# Editing an antibody against a bacterial HNH protein

The target was a bacterial HNH nuclease domain-containing protein, or possibly one domain of it. The site combined loops with parts of helices and held both hydrophobic and charged side chains.

Target sequence: MSKAYVSAALKRLVCNRADFACEYCLMPEISVFVPHEIDHIIAEKHGGQTNENNLALACTICNKYKGSDLASIDPMNGEIVRLYHPRRDRWREHFKLEKGEIIPLTSIARVTVKLLQINRPERVEERRLLSQANILDIP

Starting antibody Fv: VH: EVQLQQSGAELARPGASVKLSCKASGYDFTLYDMQWVKQRPGQGLEWIGAILILLNTRRYIQNFKGKATLTADKSSSTAYMQLSSLASEDSAVYYCARLTWNGASDKEDYWGQGTSVTVSS VL: DIVMTQSPASLSMAIGEKVTIRCITSTDIDDGLNWYQQKPGEPPKLLISEASKLKPGVPSRFSSSGYGTDFVFTIENMLSEDVADYYCLQVVKLPLTFGGGTKLEIK

Modelled complex:
């Protein structure tokens, strides 16, 4: 749990920049019962700062499973690989959305999808429905 | 021009059920949740629950689990709340609402006019 | 569930006086608090969101401040049209929970 203060102005910047959608799994905040959270992309325990360049909007599920982790093991080759960084990486270079499934295109994306459990069946089904309603936007 | 039109007053006997309606207009009904609030005569406001219409999922405060059932009809833009096993404590005004919360700083509340339910022996 | 303790439960004030209503939360809710006014026979009306943001059309004599667990709602220079019930509502965690309400009357 982060203890750092995030000002109201900074929270608004992060939310508006993300168009109120999770910057990992695309879930719109309007489509969930639990509000999205401000994620320190590099956790404070690892020296991550509280500024616009290290903050992202994340749904509670993505934020929970990411925790303070910076990397995980790529299931394809066993290598330690860093997680996707919403401020430094481009979503379309790493992921593809197909019928609600977020398909990883890179090793960074593979570790991120696996660690954050982005493609659990119920999450894929929810995104499939939202995509059919045209309210999932790809950044 | 957003409007939430609620059904008329209900008079019911103990043990019966009633189904209240809330018809929405002026916005895309499926893209927002609908929430329900109870107010007993001379008493405060009590949140009952919400339905996320697009995903057809629901949440209730504990006291209303088993008492209230929230549904929606996308084709008529109408949300419903059924109250079961009515008792005198269920006599109240019931509001439907689209409340300002998730991402709320630039959004407005919209409230129905309320439906009075009277449970009498 | 987040418990909302609103005080006072009732308040009698003369026109022109300052009205103060408090809302204390059982858990830190940052600025996730709304204030509502309800006149007899009407649904609640949202006056203030995000603890301090006055909604369009609401007179500037209404204000609120607070962060975390302690919130204060103020009416400067009470007018007769301010006679109503007032409620706080936390909007950070389901179930949403209202304060117990404050009945404001003319002395």
């Amino acid at each position: 749990m982060s203890k750092a203060y995030v000002s109201a102005a900074l929270k608004r910047l992060v939310c508006n920049r993300a168009d109120f959608a999770c910057e990992y799994c695309l879930m719109p905040e309007i489509s969930v019962f639990v509000p999205h959270e401000i994620d320190h992309i590099i956790a404070e325990k690892h020296g991550g700062q509280t500024n616009e360049n290290n903050l992202a909007l994340a749904c509670t599920i993505c934020n929970k499973y990411k925790g303070s982790d910076l990397a995980s093991i790529d299931p394809m080759n066993g290598e330690i690989v860093r997680l996707y960084h919403p401020r430094r990486d481009r979503w379309r270079e790493h992921f593809k959305l197909e019928k609600g499934e977020i398909i990883p295109l890179t090793s960074i994306a593979r570790v991120t999808v696996k660690l954050l459990q982005i493609n659990r069946p119920e999450r894929v089904e929810e995104r499939r429905l939202l995509s059919q309603a045209n309210i999932l936007d790809i950044p | 021009e957003v409007q939430l039109q609620q059904s008329g007053a209900e008079l019911a006997r103990p043990g019966a059920s009633v189904k209240l309606s809330c018809k929405a207009s002026g916005y895309d009904f499926t893209l927002y949740d609908m929430q329900w609030v109870k107010q007993r005569p001379g008493q405060g406001l009590e949140w009952i629950g919400a339905i996320l219409i697009l995903l057809n999922t629901r949440r209730y405060i504990q006291n209303f689990k088993g008492k209230a059932t929230l549904t929606a009809d996308k084709s008529s833009s109408t949300a419903y709340m059924q109250l079961s096993s009515l008792a005198s404590e269920d006599s109240a005004v019931y509001y439907c609402a689209r409340l300002t919360w998730n991402g709320a700083s630039d959004k407005e509340d919209y409230w129905g006019q309320g439906t009075s339910v009277t449970v009498s022996s | 569930d987040i418990v909302m303790t609103q005080s006072p439960a009732s308040l009698s004030m003369a026109i022109g006086e300052k009205v103060t209503i408090r809302c204390i939360t059982s858990t830190d809710i940052d600025d996730g608090l709304n204030w509502y006014q309800q006149k007899p026979g009407e649904p609640p009306k949202l006056l203030i969101s995000e603890a301090s943001k006055l909604k369009p059309g609401v007179p500037s004599r209404f204000s609120s401040s607070g962060y975390g667990t302690d919130f204060v709602f103020t009416i400067e220079n009470m007018l007769s049209e301010d006679v109503a019930d007032y409620y706080c509502l936390q909007v950070v965690k389901l179930p949403l929970t209202f304060g117990g309400g404050t009945k404001l009357e003319i002395k």

Every structure and outcome here came from computational prediction, and none was measured. Antibody residues carry H: or L: for the heavy or light chain, target residues have no prefix, and numbering is sequential along each chain. A script made each mutant from the best design so far, called the template.

## H:R58→I and L:L94→Y

H:R58 in CDR-H2 grazed the target's F33, while L:L94 in CDR-L3 packed against it. Our calculations indicated that the edits disfavored complex formation, so the template stayed. The mutant could not be placed reliably, but tyrosine may have been too bulky beside F33.

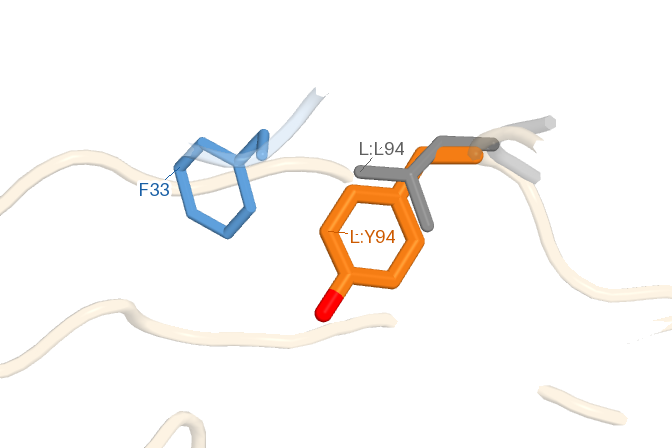
L:L94→Y near F33, overlaid on the template's pose, with the old side chain gray, the new one orange and target residues blue. Here and below, any dashes link polar atoms that lie close in one sampled model; the text goes by what most predictions agree on, which may be fewer bonds.

## H:L31→Y, L:D30→S and L:D31→T

H:L31 in CDR-H1 rested on I135. In CDR-L1, L:D30 formed a salt bridge with K11 and L:D31 brushed A8. Predicted affinity decreased, and the edits were dropped. The new contacts were uncertain, though serine lacks the charge for that bridge, a plausible cost.

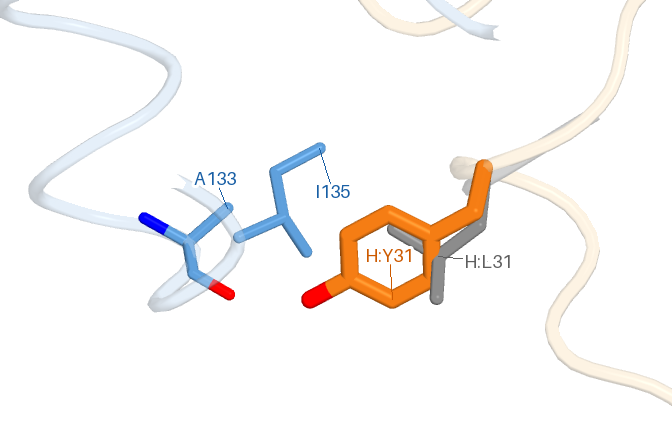
H:L31→Y near A133 and I135, overlaid on the template's pose.

## H:L52→I and L:D30→W

H:L52 in CDR-H2 lay against S31, V32 and F33, and L:D30 paired with K11. The edits appeared to compromise modelled binding and were discarded. No dependable structure emerged. Removing the charge could have hurt, as could isoleucine's branching close to the backbone.

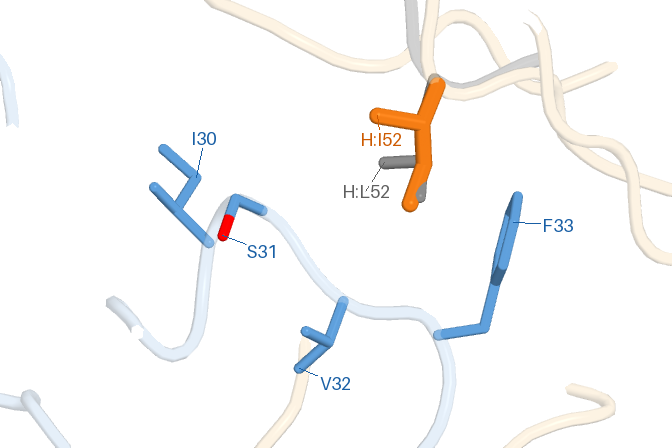
H:L52→I beside I30, S31, V32 and F33.

## H:N102→P, L:K53→T and L:L94→M

H:N102 in CDR-H3 hydrogen-bonded to the backbone of E29 and V32. L:K53 in CDR-L2 sat near the like-charged R12, and L:L94 touched F33. The mutant was predicted to be a poorer binder than the template, which stayed. Its geometry was unresolved, but losing the asparagine's amide may have outweighed any relief from repulsion.

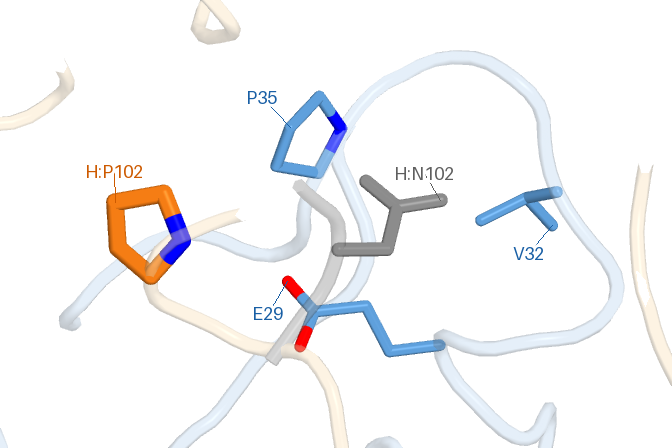
H:N102→P near E29, V32 and P35, overlaid on the template's pose.

## H:L31→R, H:A50→W and H:N102→Y

H:L31 contacted I135, H:A50 in CDR-H2 just reached F33, and H:N102 held the target's backbone. With these larger side chains, affinity was expected to decrease, and the mutant was set aside. Crowding or lost hydrogen bonds were possible causes, with no trustworthy structure to decide between them.

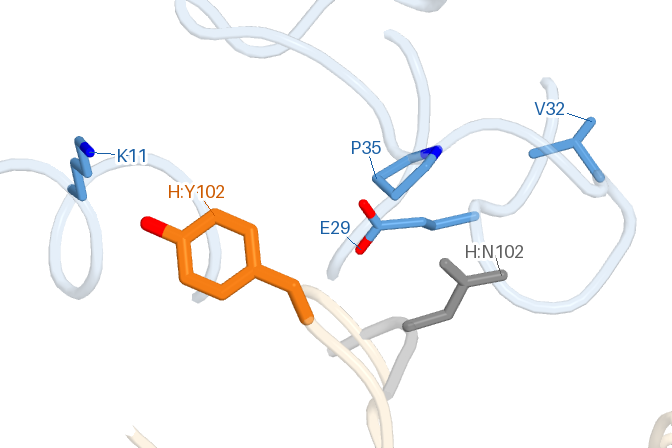
H:N102→Y near K11, E29, V32 and P35, overlaid on the template's pose.

## H:L52→I, H:L55→F and H:N102→G

H:L52 and H:N102 both met the loop around V32, while H:L55 in CDR-H2 leaned on the helical L129 and L130. Computed binding appeared diminished, and the template stood. The mutant's position was unclear. Glycine may have loosened CDR-H3, or isoleucine may have fitted the target loop poorly.

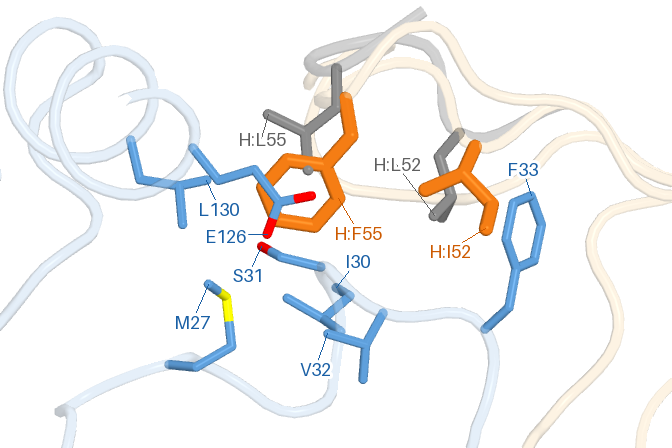
H:L55→F and H:L52→I near S31, V32, F33, E126 and L130, overlaid on the template's pose.

## L:D30→Y and L:K53→Q

L:D30 faced an opposite charge in K11, and L:K53 a like charge in R12. Our calculations indicated that neutralizing both disfavored the complex, so neither edit was kept. Contacts could not be assigned, but every mutant lacking L:D30 had fallen behind, suggesting that its charge mattered.

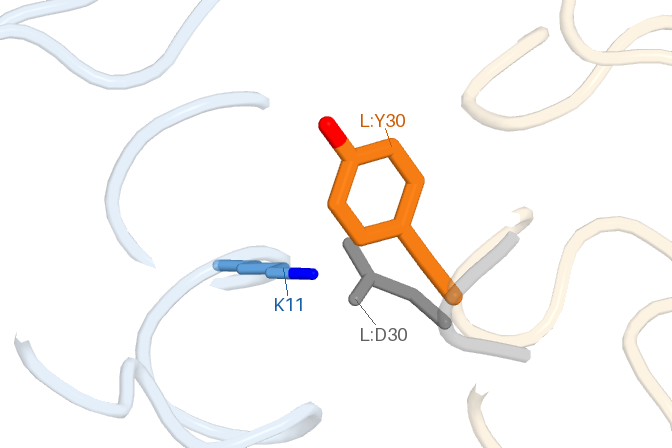
L:D30→Y near K11, overlaid on the template's pose.

## H:A50→L and H:K107→N

H:A50 sat at the edge of F33, and H:K107 in CDR-H3 had no consistent target partner. Modelled affinity fell, leaving the template in place. The arrangement was uncertain, though leucine, like tryptophan earlier, may have overfilled a space suited to alanine.

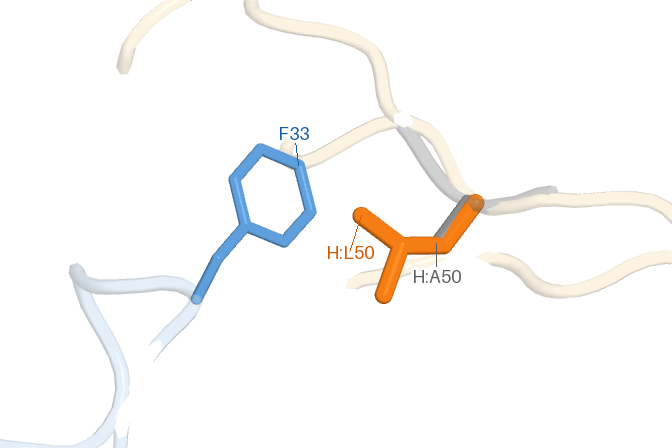
H:A50→L near F33, overlaid on the template's pose.

## H:L54→M, H:T57→Y and L:E50→W

In CDR-H2, H:L54 packed against L130 and A133, and H:T57 skimmed F33. L:E50 in CDR-L2 lightly touched R12. The edits appeared to compromise predicted binding and were dropped. No reliable complex emerged, so crowding by the new rings remained a guess.

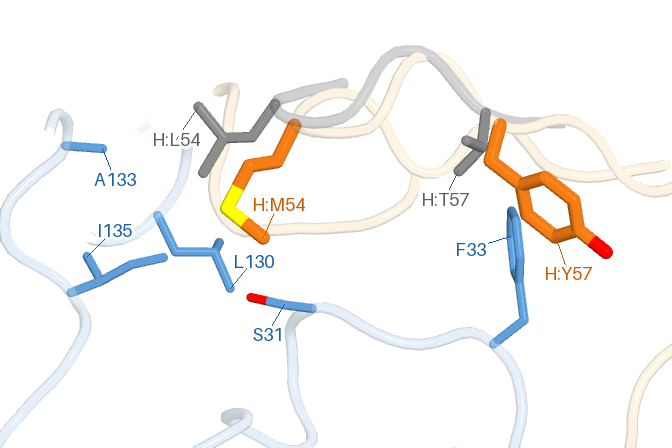
H:L54→M and H:T57→Y near F33, L130 and A133, overlaid on the template's pose.

## H:L52→D and H:R58→Y

H:L52 covered S31, V32 and F33, while H:R58 only brushed F33. The edits were predicted to leave a poorer binder and were not kept. The structure was unresolved, but aspartate would probably pay for shedding water against such a hydrophobic patch.

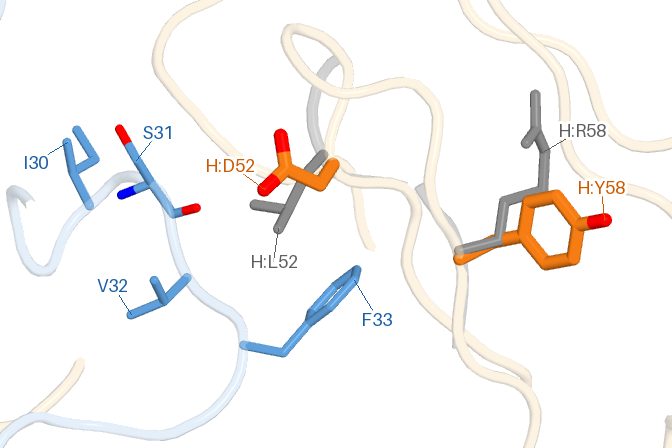
H:L52→D and H:R58→Y near I30, S31, V32 and F33, overlaid on the template's pose.

## H:Y32→N, L:D31→Y and L:E50→R

H:Y32 in CDR-H1 rested on I30, while L:D31 and L:E50 grazed A8 and R12, respectively. Affinity was expected to stay about the same, and the template was retained.

None of the new side chains held a lasting contact. H:N102 lost its hydrogen bond to E29, but H:A50 and H:T57 settled onto F33, perhaps offsetting the losses.

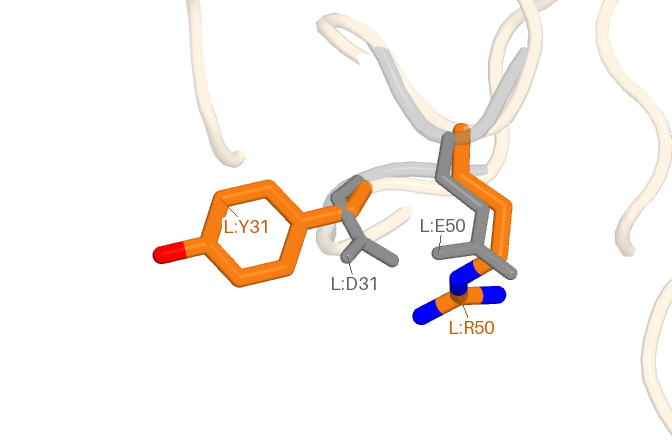
L:D31→Y and L:E50→R, with the template overlaid on the mutant's pose and no target residue close enough to draw.

## H:L31→K and H:D106→R

H:L31 lay against I135, and H:D106 in CDR-H3 made no stable target contact. With these edits, predicted binding appeared greatly enhanced, and the mutant became the template.

H:K31 packed against I30 and H:R106 against F20. H:W101 in CDR-H3 gained contacts with E29 and V34, and H:A50 with F33, while H:N102 let go of E29 and H:L54 of L130.

Lysine and arginine have long carbon stems that can cover hydrophobic groups while their charged tips stay in water. Replacing an acid with a base probably also suited the nearby D19. Neither edit was tested alone, so they shared the credit.

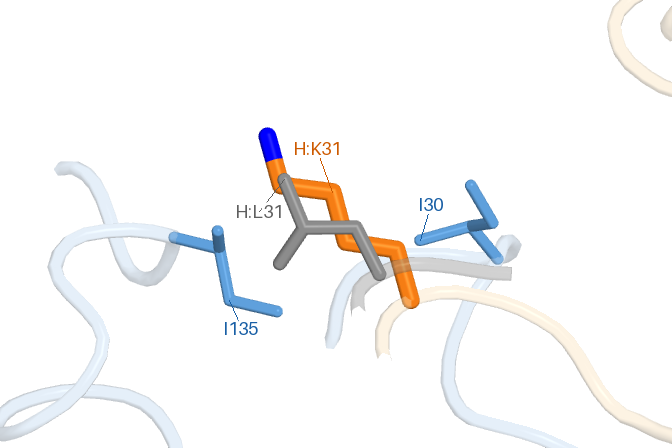
H:L31→K beside I30 and I135.

## H:L55→F, H:G103→E and L:G32→Y

In the new template, H:L55 touched E126, L129 and L130. Neither H:G103 in CDR-H3 nor L:G32 in CDR-L1 engaged the target steadily. Our calculations indicated that the edits favored complex formation, and all three were carried forward.

H:F55 kept the helix contacts and added S31, L:Y32 packed against P35, and H:E103 just reached R12. H:D33 also met F33, and H:L54 met L129 and L130.

The rings plausibly filled open space, and aromatic faces pair well with proline. H:L55→F had earlier appeared in a rejected mutant, so the accompanying edits or the template probably made the difference.

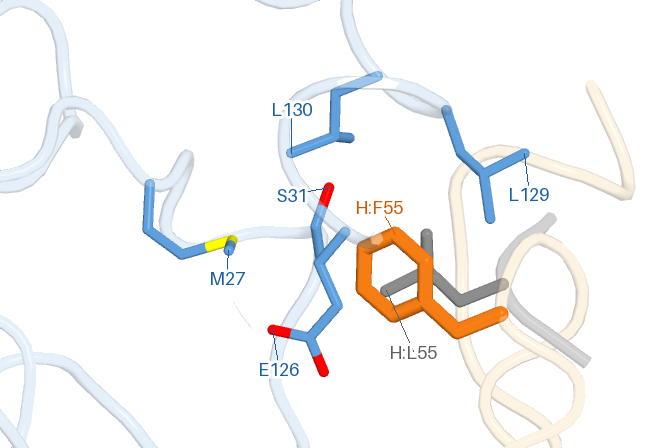
H:L55→F among M27, S31, E126, L129 and L130.

## H:N102→G and L:S52→D

In this template, neither H:N102 nor L:S52 in CDR-L2 had a persistent target contact. Predicted affinity decreased sharply, and the template stayed.

H:G102 brushed E29 and P35, and L:D52 found no partner. H:E103 gained C15, F20 and a backbone hydrogen bond with E29, but H:D33 and H:T57 came off F33 and H:W101 off E29. Glycine's flexibility may have let CDR-H3 rearrange at the expense of the central packing.

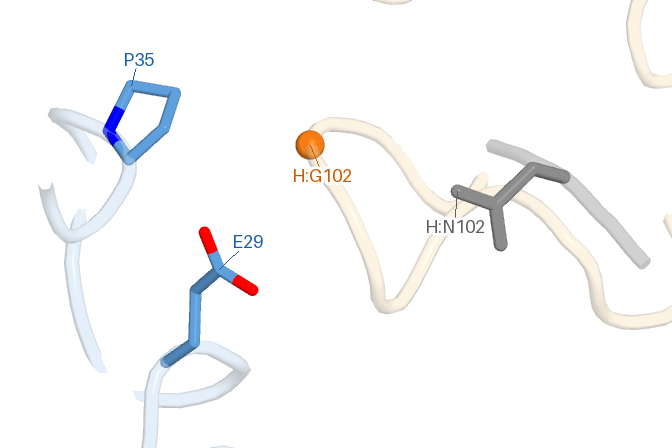
H:N102→G near E29 and P35, with the template overlaid on the mutant's pose.

## H:T57→D, H:N102→G and L:V92→N

H:T57 packed against F33, H:N102 had no steady partner, and L:V92 in CDR-L3 skimmed V34 and P35. The edits appeared to compromise modelled binding severely and were rejected.

H:D57 still touched F33 but sat near the like-charged E126, while H:G102 and L:N92 made only glancing contacts. H:E103 again gained C15 and F20 as H:D33 left F33 and H:W101 left E29. H:R106 also lost a salt bridge with D19. The repeated shift pointed to the glycine, with repulsion from E126 a likely added cost.

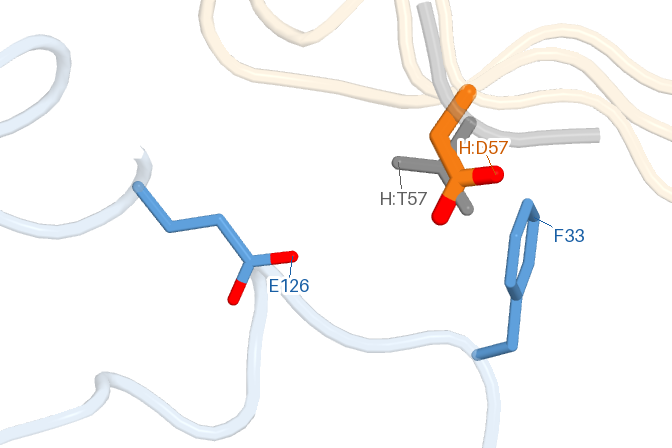
H:T57→D beside F33 and E126.

## The final design and what this target wants

The best design carried H:L31→K, H:L55→F, H:G103→E, H:D106→R and L:G32→Y. It was predicted to bind far better than the start, with a confidently modelled interface.

Final sequence: VH: EVQLQQSGAELARPGASVKLSCKASGYDFTKYDMQWVKQRPGQGLEWIGAILILFNTRRYIQNFKGKATLTADKSSSTAYMQLSSLASEDSAVYYCARLTWNEASRKEDYWGQGTSVTVSS VL: DIVMTQSPASLSMAIGEKVTIRCITSTDIDDYLNWYQQKPGEPPKLLISEASKLKPGVPSRFSSSGYGTDFVFTIENMLSEDVADYYCLQVVKLPLTFGGGTKLEIK

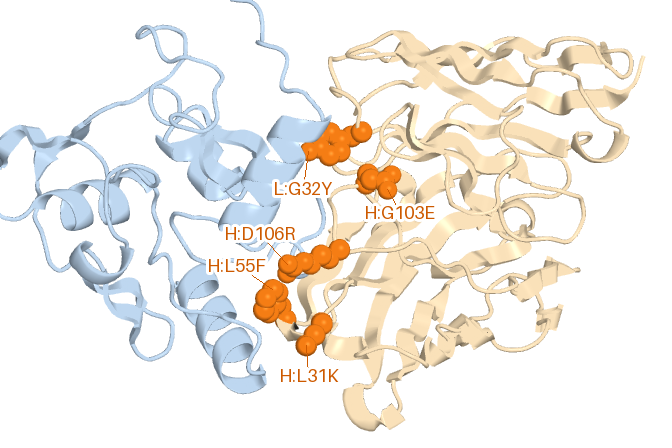
The final complex, with the target pale blue, the antibody pale orange and the changed side chains as orange spheres.

The predictions favored enclosing the hydrophobic loop around F33. H:L52, H:W101 and L:L94 supplied large nonpolar surfaces, supported by H:D33, H:R59 and the small H:A50 and H:T57. Beside them, hydrophobic H:L54 and H:F55 covered the helix at L129 and L130, and aromatic L:Y32 and L:Y67 met P35 and Y5, respectively.

At the rim, they favored long or oppositely charged side chains. H:K31 lay across I30 and I135, and H:R106 covered F20 while pairing with D19. The acidic L:D30 and L:D31 ended up bridging to K3 and K11, respectively.

Because edits always came in groups, the warnings were inferences. The predictions argued against enlarging H:A50, putting acids at H:L52 or H:T57, removing the charge of L:D30, or replacing H:N102, which may have shaped its loop even without a steady contact of its own.